# Side chains at the interface of a minibinder and a DUF4258 protein

The starting design was a helical minibinder of 93 residues, lying against the strands of a bacterial DUF4258 domain-containing protein.

Target sequence: MKRIRLSTHACEQALERGATEAEAEEAIRKGSREPATRGREMCRYNFVFNRTWQGKRYSIKQVAPVIKEEANEIVVITVYTFYF

Starting binder sequence: NFEFEFKPVDPDLPPSEKMVQRAKQANEFISRVREELSGADRREYNALFRELANAGPAVSQAKEEEGPEAAARTFGDIVSRVVTRLREVLARR

A model of the two together, with the target as the first chain:
């Protein structure tokens, strides 16, 4: 299993968007993958959330890391989240 | 032989909790399916994930336009469709 590394930007984006590094890693390992631009992939995983985010209550937090898979590691470029 | 039984979602729960229970069971089901597929069908799993990924906008729109019960129903319909297709993938192995 390849090592996962979050860039500084990815860590900052995850924090701002309410995702932990562990959640990003779990989404990469457990989630599905789809093509993104420039040889990248977007991973997606729906976490049970049932909490408040920015004043609103949501049932589900989807964590969606954008990755570039290299020979020896997976580099996380950024992390998106979607709440619903 | 792969078996997974979905428990009925309690109809008296608030819509947000119905969605939570549906999501918990969907995640459990998908995890069990992945063990059976042994990673060999990653492309097919990714295609089904796209339907779950597309759930967010549809659920949010239903919530805003029709309310939380419609959102829960929309999510449940998407999960049911994905589950059905995953069962078909397993059946073809």
């Amino acid at each position: 299993m390849k090592r996962i590394r979050l860039s500084t930007h990815a860590c900052e984006q995850a924090l701002e968007r309410g995702a932990t590094e562990a959640e990003a890693e779990e989404a990469i390992r457990k989630g599905s993958r789809e093509p993104a631009t420039r040889g990248r992939e977007m991973c997606r995983y729906n976490f049970v959330f049932n909490r408040t985010w920015q004043g609103k209550r949501y049932s589900i937090k989807q964590v969606a890391p954008v990755i570039k898979e290299e020979a020896n590691e997976i580099v996380v470029i950024t992390v998106y989240t979607f709440y619903f | 032989n792969f078996e997974f039984e979905f428990k009925p979602v309690d109809p008296d729960l608030p819509p947000s909790e119905k969605m939570v229970q549906r999501a918990k069971q969907a995640n459990e089901f998908i995890s069990r399916v992945r063990e059976e597929l042994s990673g060999a069908d990653r492309r097919e799993y990714n295609a089904l994930f796209r339907e779950l990924a597309n759930a967010g906008p549809a659920v949010s729109q239903a919530k805003e336009e029709e309310g939380p019960e419609a959102a829960a129903r929309t999510f449940g319909d998407i999960v049911s469709r994905v589950v059905t297709r995953l069962r078909e993938v397993l059946a073809r192995r």

Residues belong to the binder unless labelled as the target's. Helix 1 crossed target Val48, Ser59 and Ile60, helix 2 ran from target Ser32 past target Arg44 to target Phe84, and helix 3 supplied Phe75. All structures and binding outcomes here came from computation, not experiment. Each variant was made from, and compared with, the best design so far, called the incumbent.

## Helix 2 and the hydrophobic patch

The first variant had tyrosine in place of Ala53, which lay against target Arg44, and glutamate in place of Val59, which touched target Phe84. Predicted affinity fell sharply, and no reliable bound arrangement emerged. Crowding by the ring or a charge beside the target's phenylalanine could have been responsible.

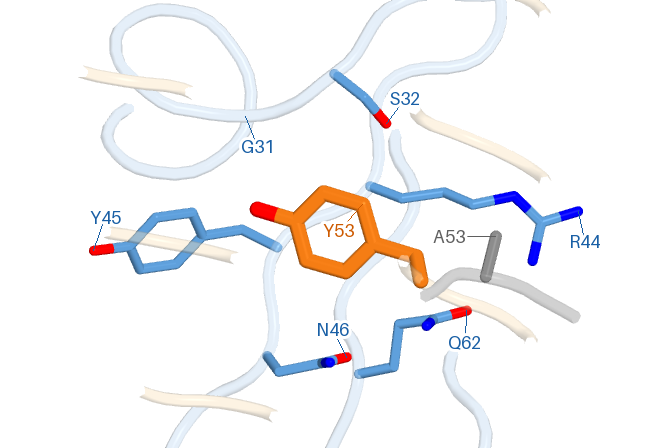
Tyrosine in place of Ala53 near target Arg44 and Gln62, with the old side chain gray, the new one orange and target residues blue. Throughout, dashed lines are the polar contacts of just the one model drawn; the discussion ignores those that don't recur across predictions.

Next came aspartate in place of Asn46 and arginine in place of Phe49. Both original residues touched target Ser32, and Asn46 hydrogen-bonded to the backbone of target Arg33. The pair was predicted to be severely damaging. The binder could not be placed confidently, perhaps because aspartate lacks the amide's hydrogen-bond donor or because nearby positive charges repelled arginine.

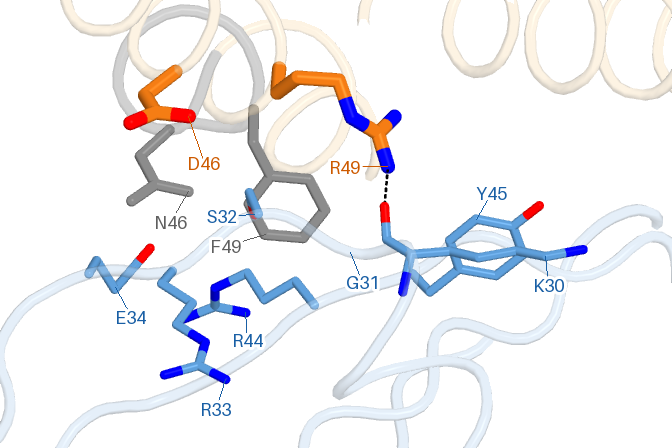
Aspartate in place of Asn46 and arginine in place of Phe49, near target Ser32 and Arg33.

Phenylalanine in place of Lys24, which rested on target Val48, accompanied leucine in place of Phe75, which rested on target Ile60. Modelled affinity fell steeply, leaving the binding position uncertain. The new ring may have fitted poorly, or leucine may have underfilled the space.

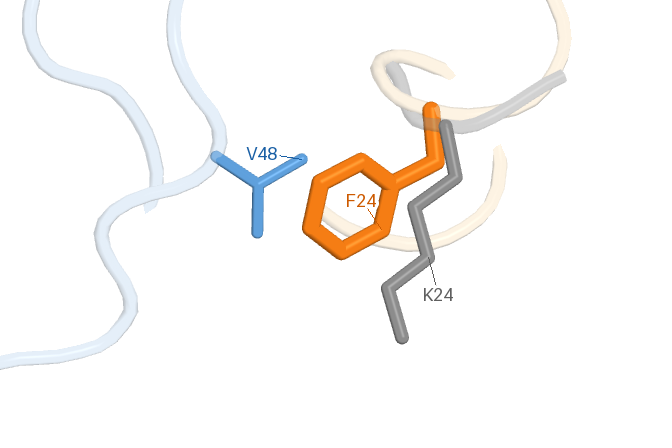
Phenylalanine in place of Lys24 beside target Val48, with the variant laid onto the earlier design's pose.

## Beside target Ser32 and Arg33

Glutamine in place of Asn46 lengthened the amide that contacted target Ser32 and Arg33. This was predicted to be damaging. Glutamine found no lasting partner, and Ser16 and Val20 lost their contacts with target Ser59, suggesting that the extra length disturbed the binder's seating.

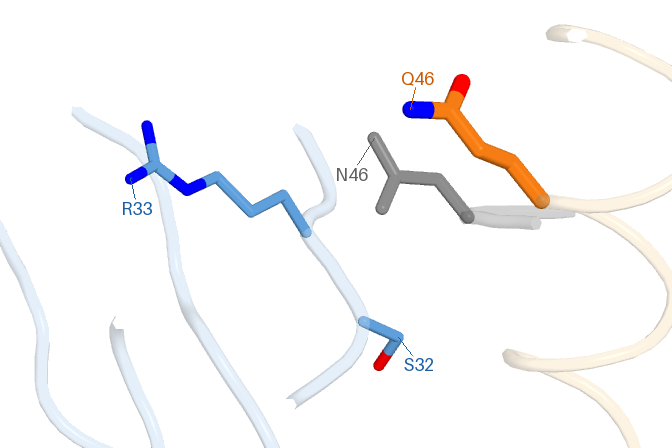
Glutamine in place of Asn46, beside target Ser32 and Arg33.

Leucine in place of Asn46 offered the same target residues a nonpolar group of similar size. The fall in predicted affinity was large, with no dependable model of the complex. Leucine's side chain cannot hydrogen-bond, which probably suited this exposed backbone poorly.

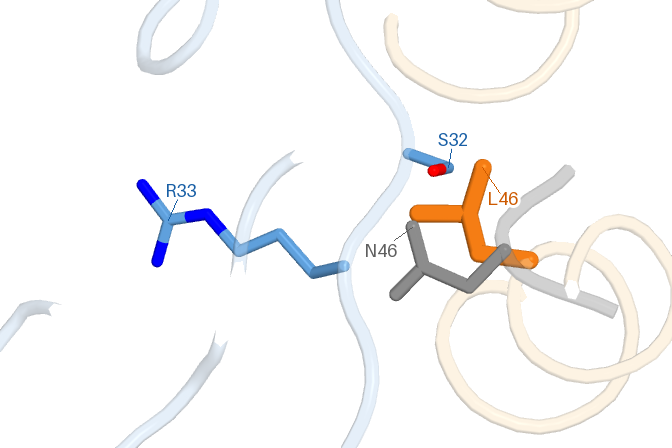
Leucine in place of Asn46, beside target Ser32 and Arg33.

At the same site, tyrosine in place of Asn46 was combined with aspartate in place of Lys63, which grazed target Arg57. Together they were predicted to be highly damaging, and no convincing complex formed. A poor fit for the ring would agree with the other replacements of Asn46, although the charge reversal may also have mattered.

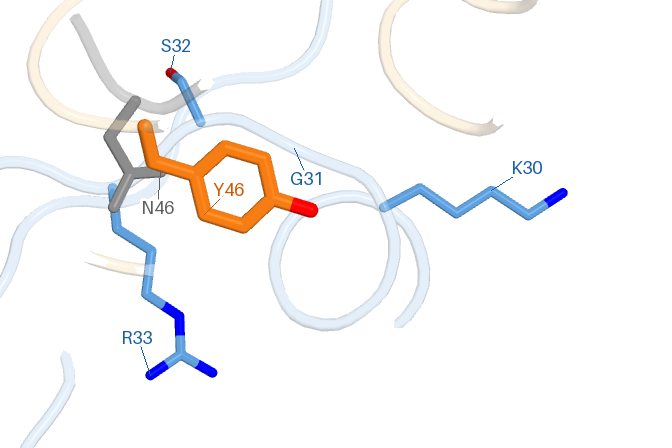
Tyrosine in place of Asn46, near target Lys30 through Arg33.

## Across the target's strands

Val20 nestled among target Val48, Asn50 and Ser59, while Arg34 hydrogen-bonded to the backbone of target Lys30. With glutamine in place of Val20 and glutamate in place of Arg34, predicted affinity fell greatly. The binder had no well-defined position, plausibly through loss of compact nonpolar packing, a hydrogen-bond donor, or both.

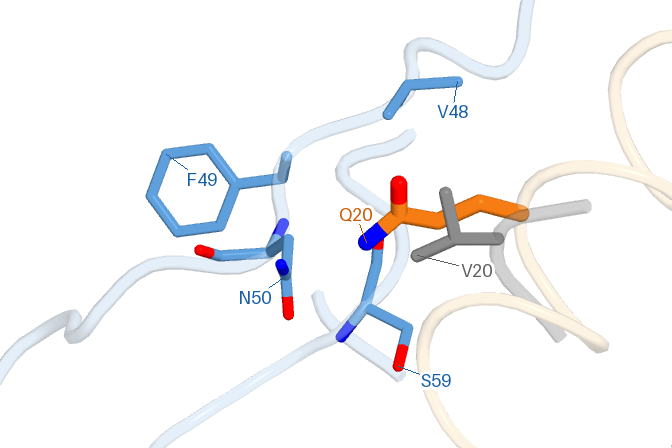
Glutamine in place of Val20, among target Val48, Asn50 and Ser59.

Another variant put glycine in place of both Ala53, which touched target Arg44, and Ala55, which had no regular target partner. It was predicted to be very damaging, and its docking remained unresolved. Glycine removes a methyl group and tends to destabilize helices, so either packing or rigidity may have suffered.

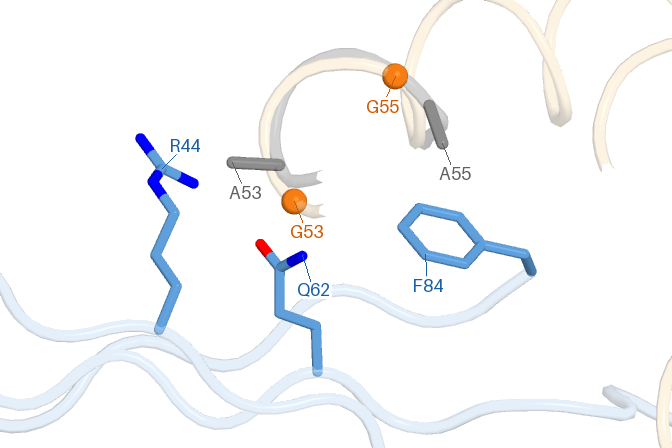
Glycine in place of Ala53 and Ala55, with target Arg44, Gln62 and Phe84.

Glutamine in place of Phe49 and tryptophan in place of Phe75 changed the rings touching target Ser32 and Ile60, respectively. Predicted affinity rose greatly, and this variant became the incumbent. Gln49 hydrogen-bonded to the backbone of target Lys30 and lay along target Gly31 and Ser32, while Trp75 reached target Asn46, Ile60 and Phe84.

An amide plausibly suited the exposed backbone, and a broader ring the hydrophobic patch, but neither mutation was tested alone. The gain came despite lost packing by Val20 on target Val48 and Ala23 on target Ile60, and a lost hydrogen bond from Arg34 to target Lys30.

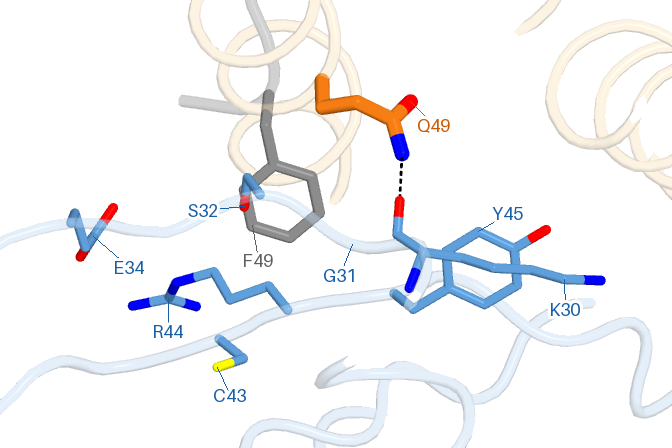
Glutamine in place of Phe49, near target Lys30, Gly31 and Ser32.

## Around target Ile60 and Phe84

The new incumbent received asparagine in place of Met19, which touched target Ser59 and Phe84, and histidine in place of Trp75, which spanned target Asn46, Ile60 and Phe84. Computed affinity fell sharply, and no trustworthy placement was found. These smaller, more polar residues probably covered the hydrophobic patch less well.

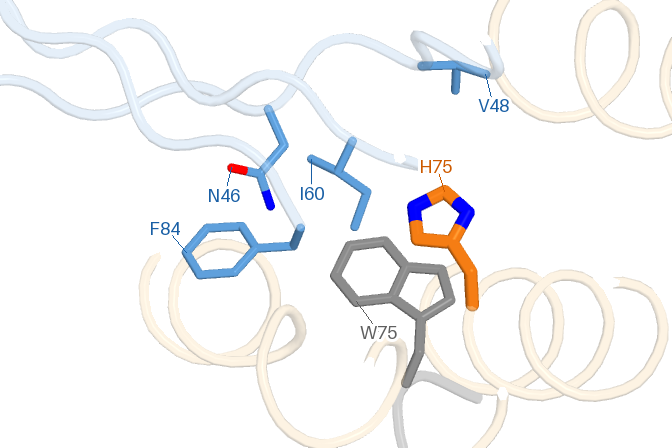
Histidine in place of Trp75, near target Asn46, Ile60 and Phe84.

Ala23 only brushed target Val48 and Ile60, whereas binder Tyr45 hydrogen-bonded to the backbone of target Lys30. Tryptophan in place of Ala23, with glutamine in place of Tyr45, was predicted to be damaging. Trp23 contacted target Ile60 and bonded to the backbone of target Asn46, but Asn27 lost its own bond there and traded packing on target Tyr45 for a hydrogen bond. Gln45 disengaged from the target. The added contacts apparently did not repay those lost.

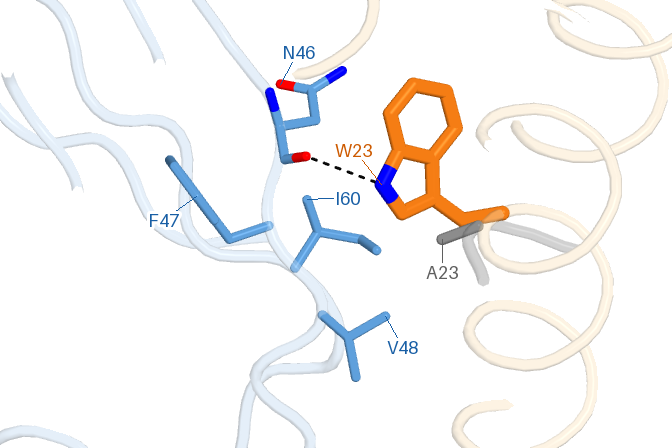
Tryptophan in place of Ala23, near target Asn46, Val48 and Ile60.

Isoleucine in place of Gly56 added a branched side chain where the helix skimmed target Phe84. Predicted affinity fell steeply, although Ile56 pressed against target Gln62, Phe82 and Phe84. Those contacts did not explain the loss, but the bulk may have hindered the helix's close approach.

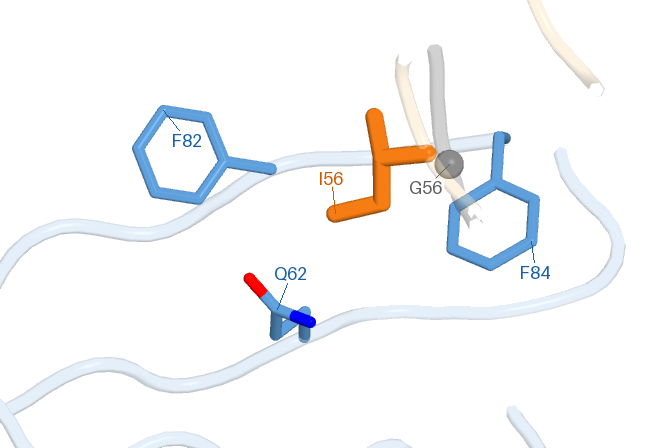
Isoleucine in place of Gly56, with target Gln62, Phe82 and Phe84.

Aspartate in place of Glu17 and glycine in place of Ser60 shortened residues in marginal contact with target Asn50 and Phe84, respectively. The combination was predicted to be severely damaging. Asp17 kept its faint contact and Gly60 had no stable one, changes too small to explain the result. Both replacements favor helices less, which may have contributed.

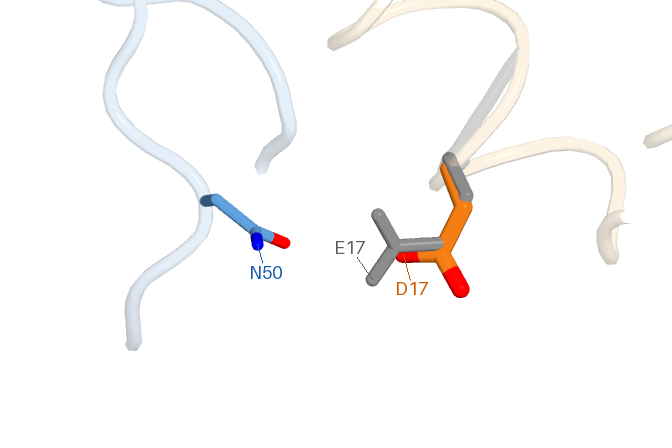
Aspartate in place of Glu17, beside target Asn50.

## Helix 2 near target Arg44, Asn46 and Arg57

In the incumbent, Ala53 touched target Arg44 and hydrogen-bonded through its backbone to target Gln62. Threonine in place of Ala53 was predicted to be tolerated, with little change, and was not carried forward. It kept both contacts and bonded to target Ser32, while Val20 and Ala23 regained packing. Hydrogen bonds lost by binder Ser31, Tyr45 and Asn46 may have offset these gains.

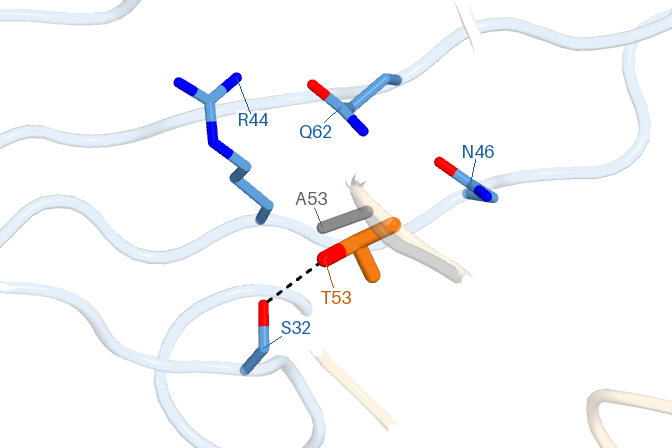
Threonine in place of Ala53, near target Ser32, Arg44 and Gln62.

Glycine in place of Ala53, this time alone, removed the methyl group facing target Arg44. A large fall in predicted affinity followed. Gly53 scarcely reached target Arg44 or Gln62, and binder Ser16, Ser31 and Asn46 lost hydrogen bonds. The position seemed to need a small side chain for packing or helix support.

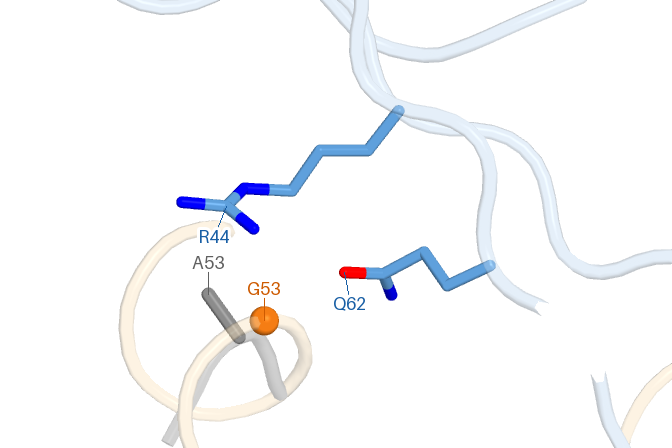
Glycine in place of Ala53 near target Arg44 and Gln62, with the old binder laid onto the new pose.

Tyrosine in place of Leu52 altered a residue whose backbone hydrogen-bonded to target Asn46. The mutation was predicted to be advantageous and joined Gln49 and Trp75 in the incumbent. Tyr52 kept that bond and also leaned against target Asn46. Arg50 and Lys63 gained bonds to the backbone of target Arg33 and Arg57, respectively, and Val20 regained target Val48, while binder Ser31, Tyr45 and Asn46 lost hydrogen bonds. The ring probably added useful packing and reseated the binder.

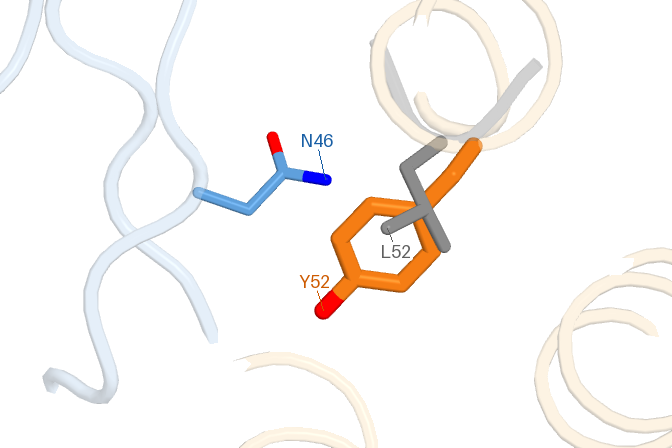
Tyrosine in place of Leu52, beside target Asn46.

Histidine in place of Lys63 shortened the side chain now bonded to the backbone of target Arg57. Predicted affinity stayed about level, and the incumbent kept lysine. His63 made no persistent contact, suggesting that this bond contributed little.

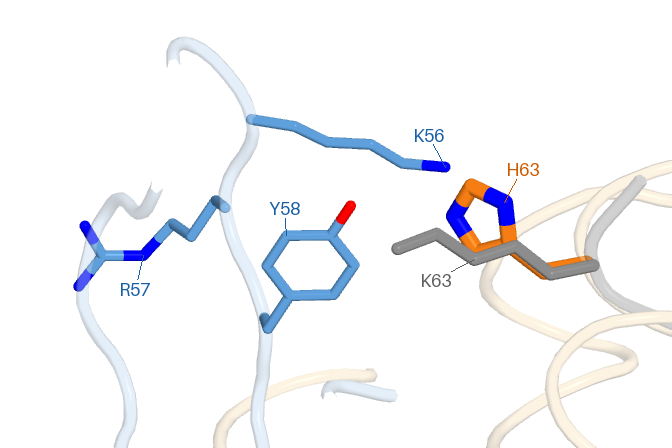
Histidine in place of Lys63, near target Lys56, Arg57 and Tyr58.

Leucine in place of Tyr52, which lay against target Asn46, was paired with threonine in place of Asn54, which hydrogen-bonded to target Arg44. Modelled affinity fell sharply. Leu52 kept only its backbone bond, Thr54 lost touch with the target, and the surrounding hydrogen bonds reverted to their earlier pattern. The loss exceeded tyrosine's earlier gain, hinting that Asn54 also mattered, although it was never changed alone.

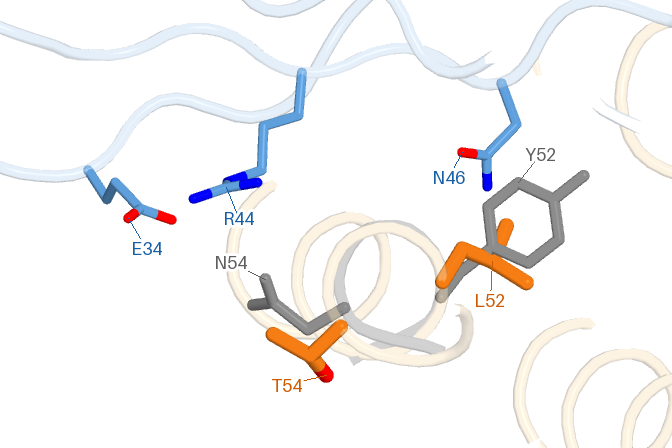
Leucine in place of Tyr52 and threonine in place of Asn54, near target Glu34, Arg44 and Asn46.

## The whole interface

The best design carried Gln49, Tyr52 and Trp75. Its interface was modelled with confidence, and its predicted affinity stood far above that of the start.

Final binder sequence: NFEFEFKPVDPDLPPSEKMVQRAKQANEFISRVREELSGADRREYNALQREYANAGPAVSQAKEEEGPEAAARTWGDIVSRVVTRLREVLARR

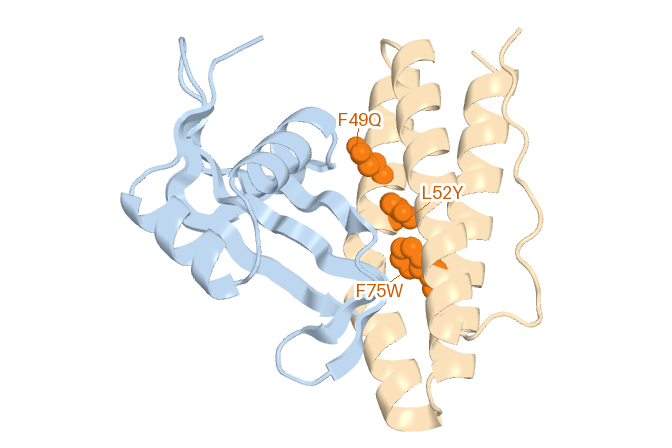
The final complex, with the target pale blue, the binder pale orange and side chains that differ from the start as orange spheres.

The predictions favored nonpolar cover for target Phe84 from Met19, Val59 and a large aromatic residue at position 75, with Val20 and Lys24 against target Val48. Along the target's exposed backbone, they favored hydrogen-bonding side chains such as Asn27, Arg34, Gln49 and Arg50. Much of this rested on paired mutations or modelled contacts alone.

Single mutations gave firmer guidance on helix 2, where the predictions favored tyrosine at 52, alanine or threonine at 53, and glycine over isoleucine at 56. Asparagine was preferred at 46, although its hydrogen bond was absent from the final model, while position 63 accepted histidine. The predictions argued against glycine at 53, bulk at 56 and longer or nonpolar residues at 46 and, less certainly, against small polar or acidic residues over the hydrophobic patch.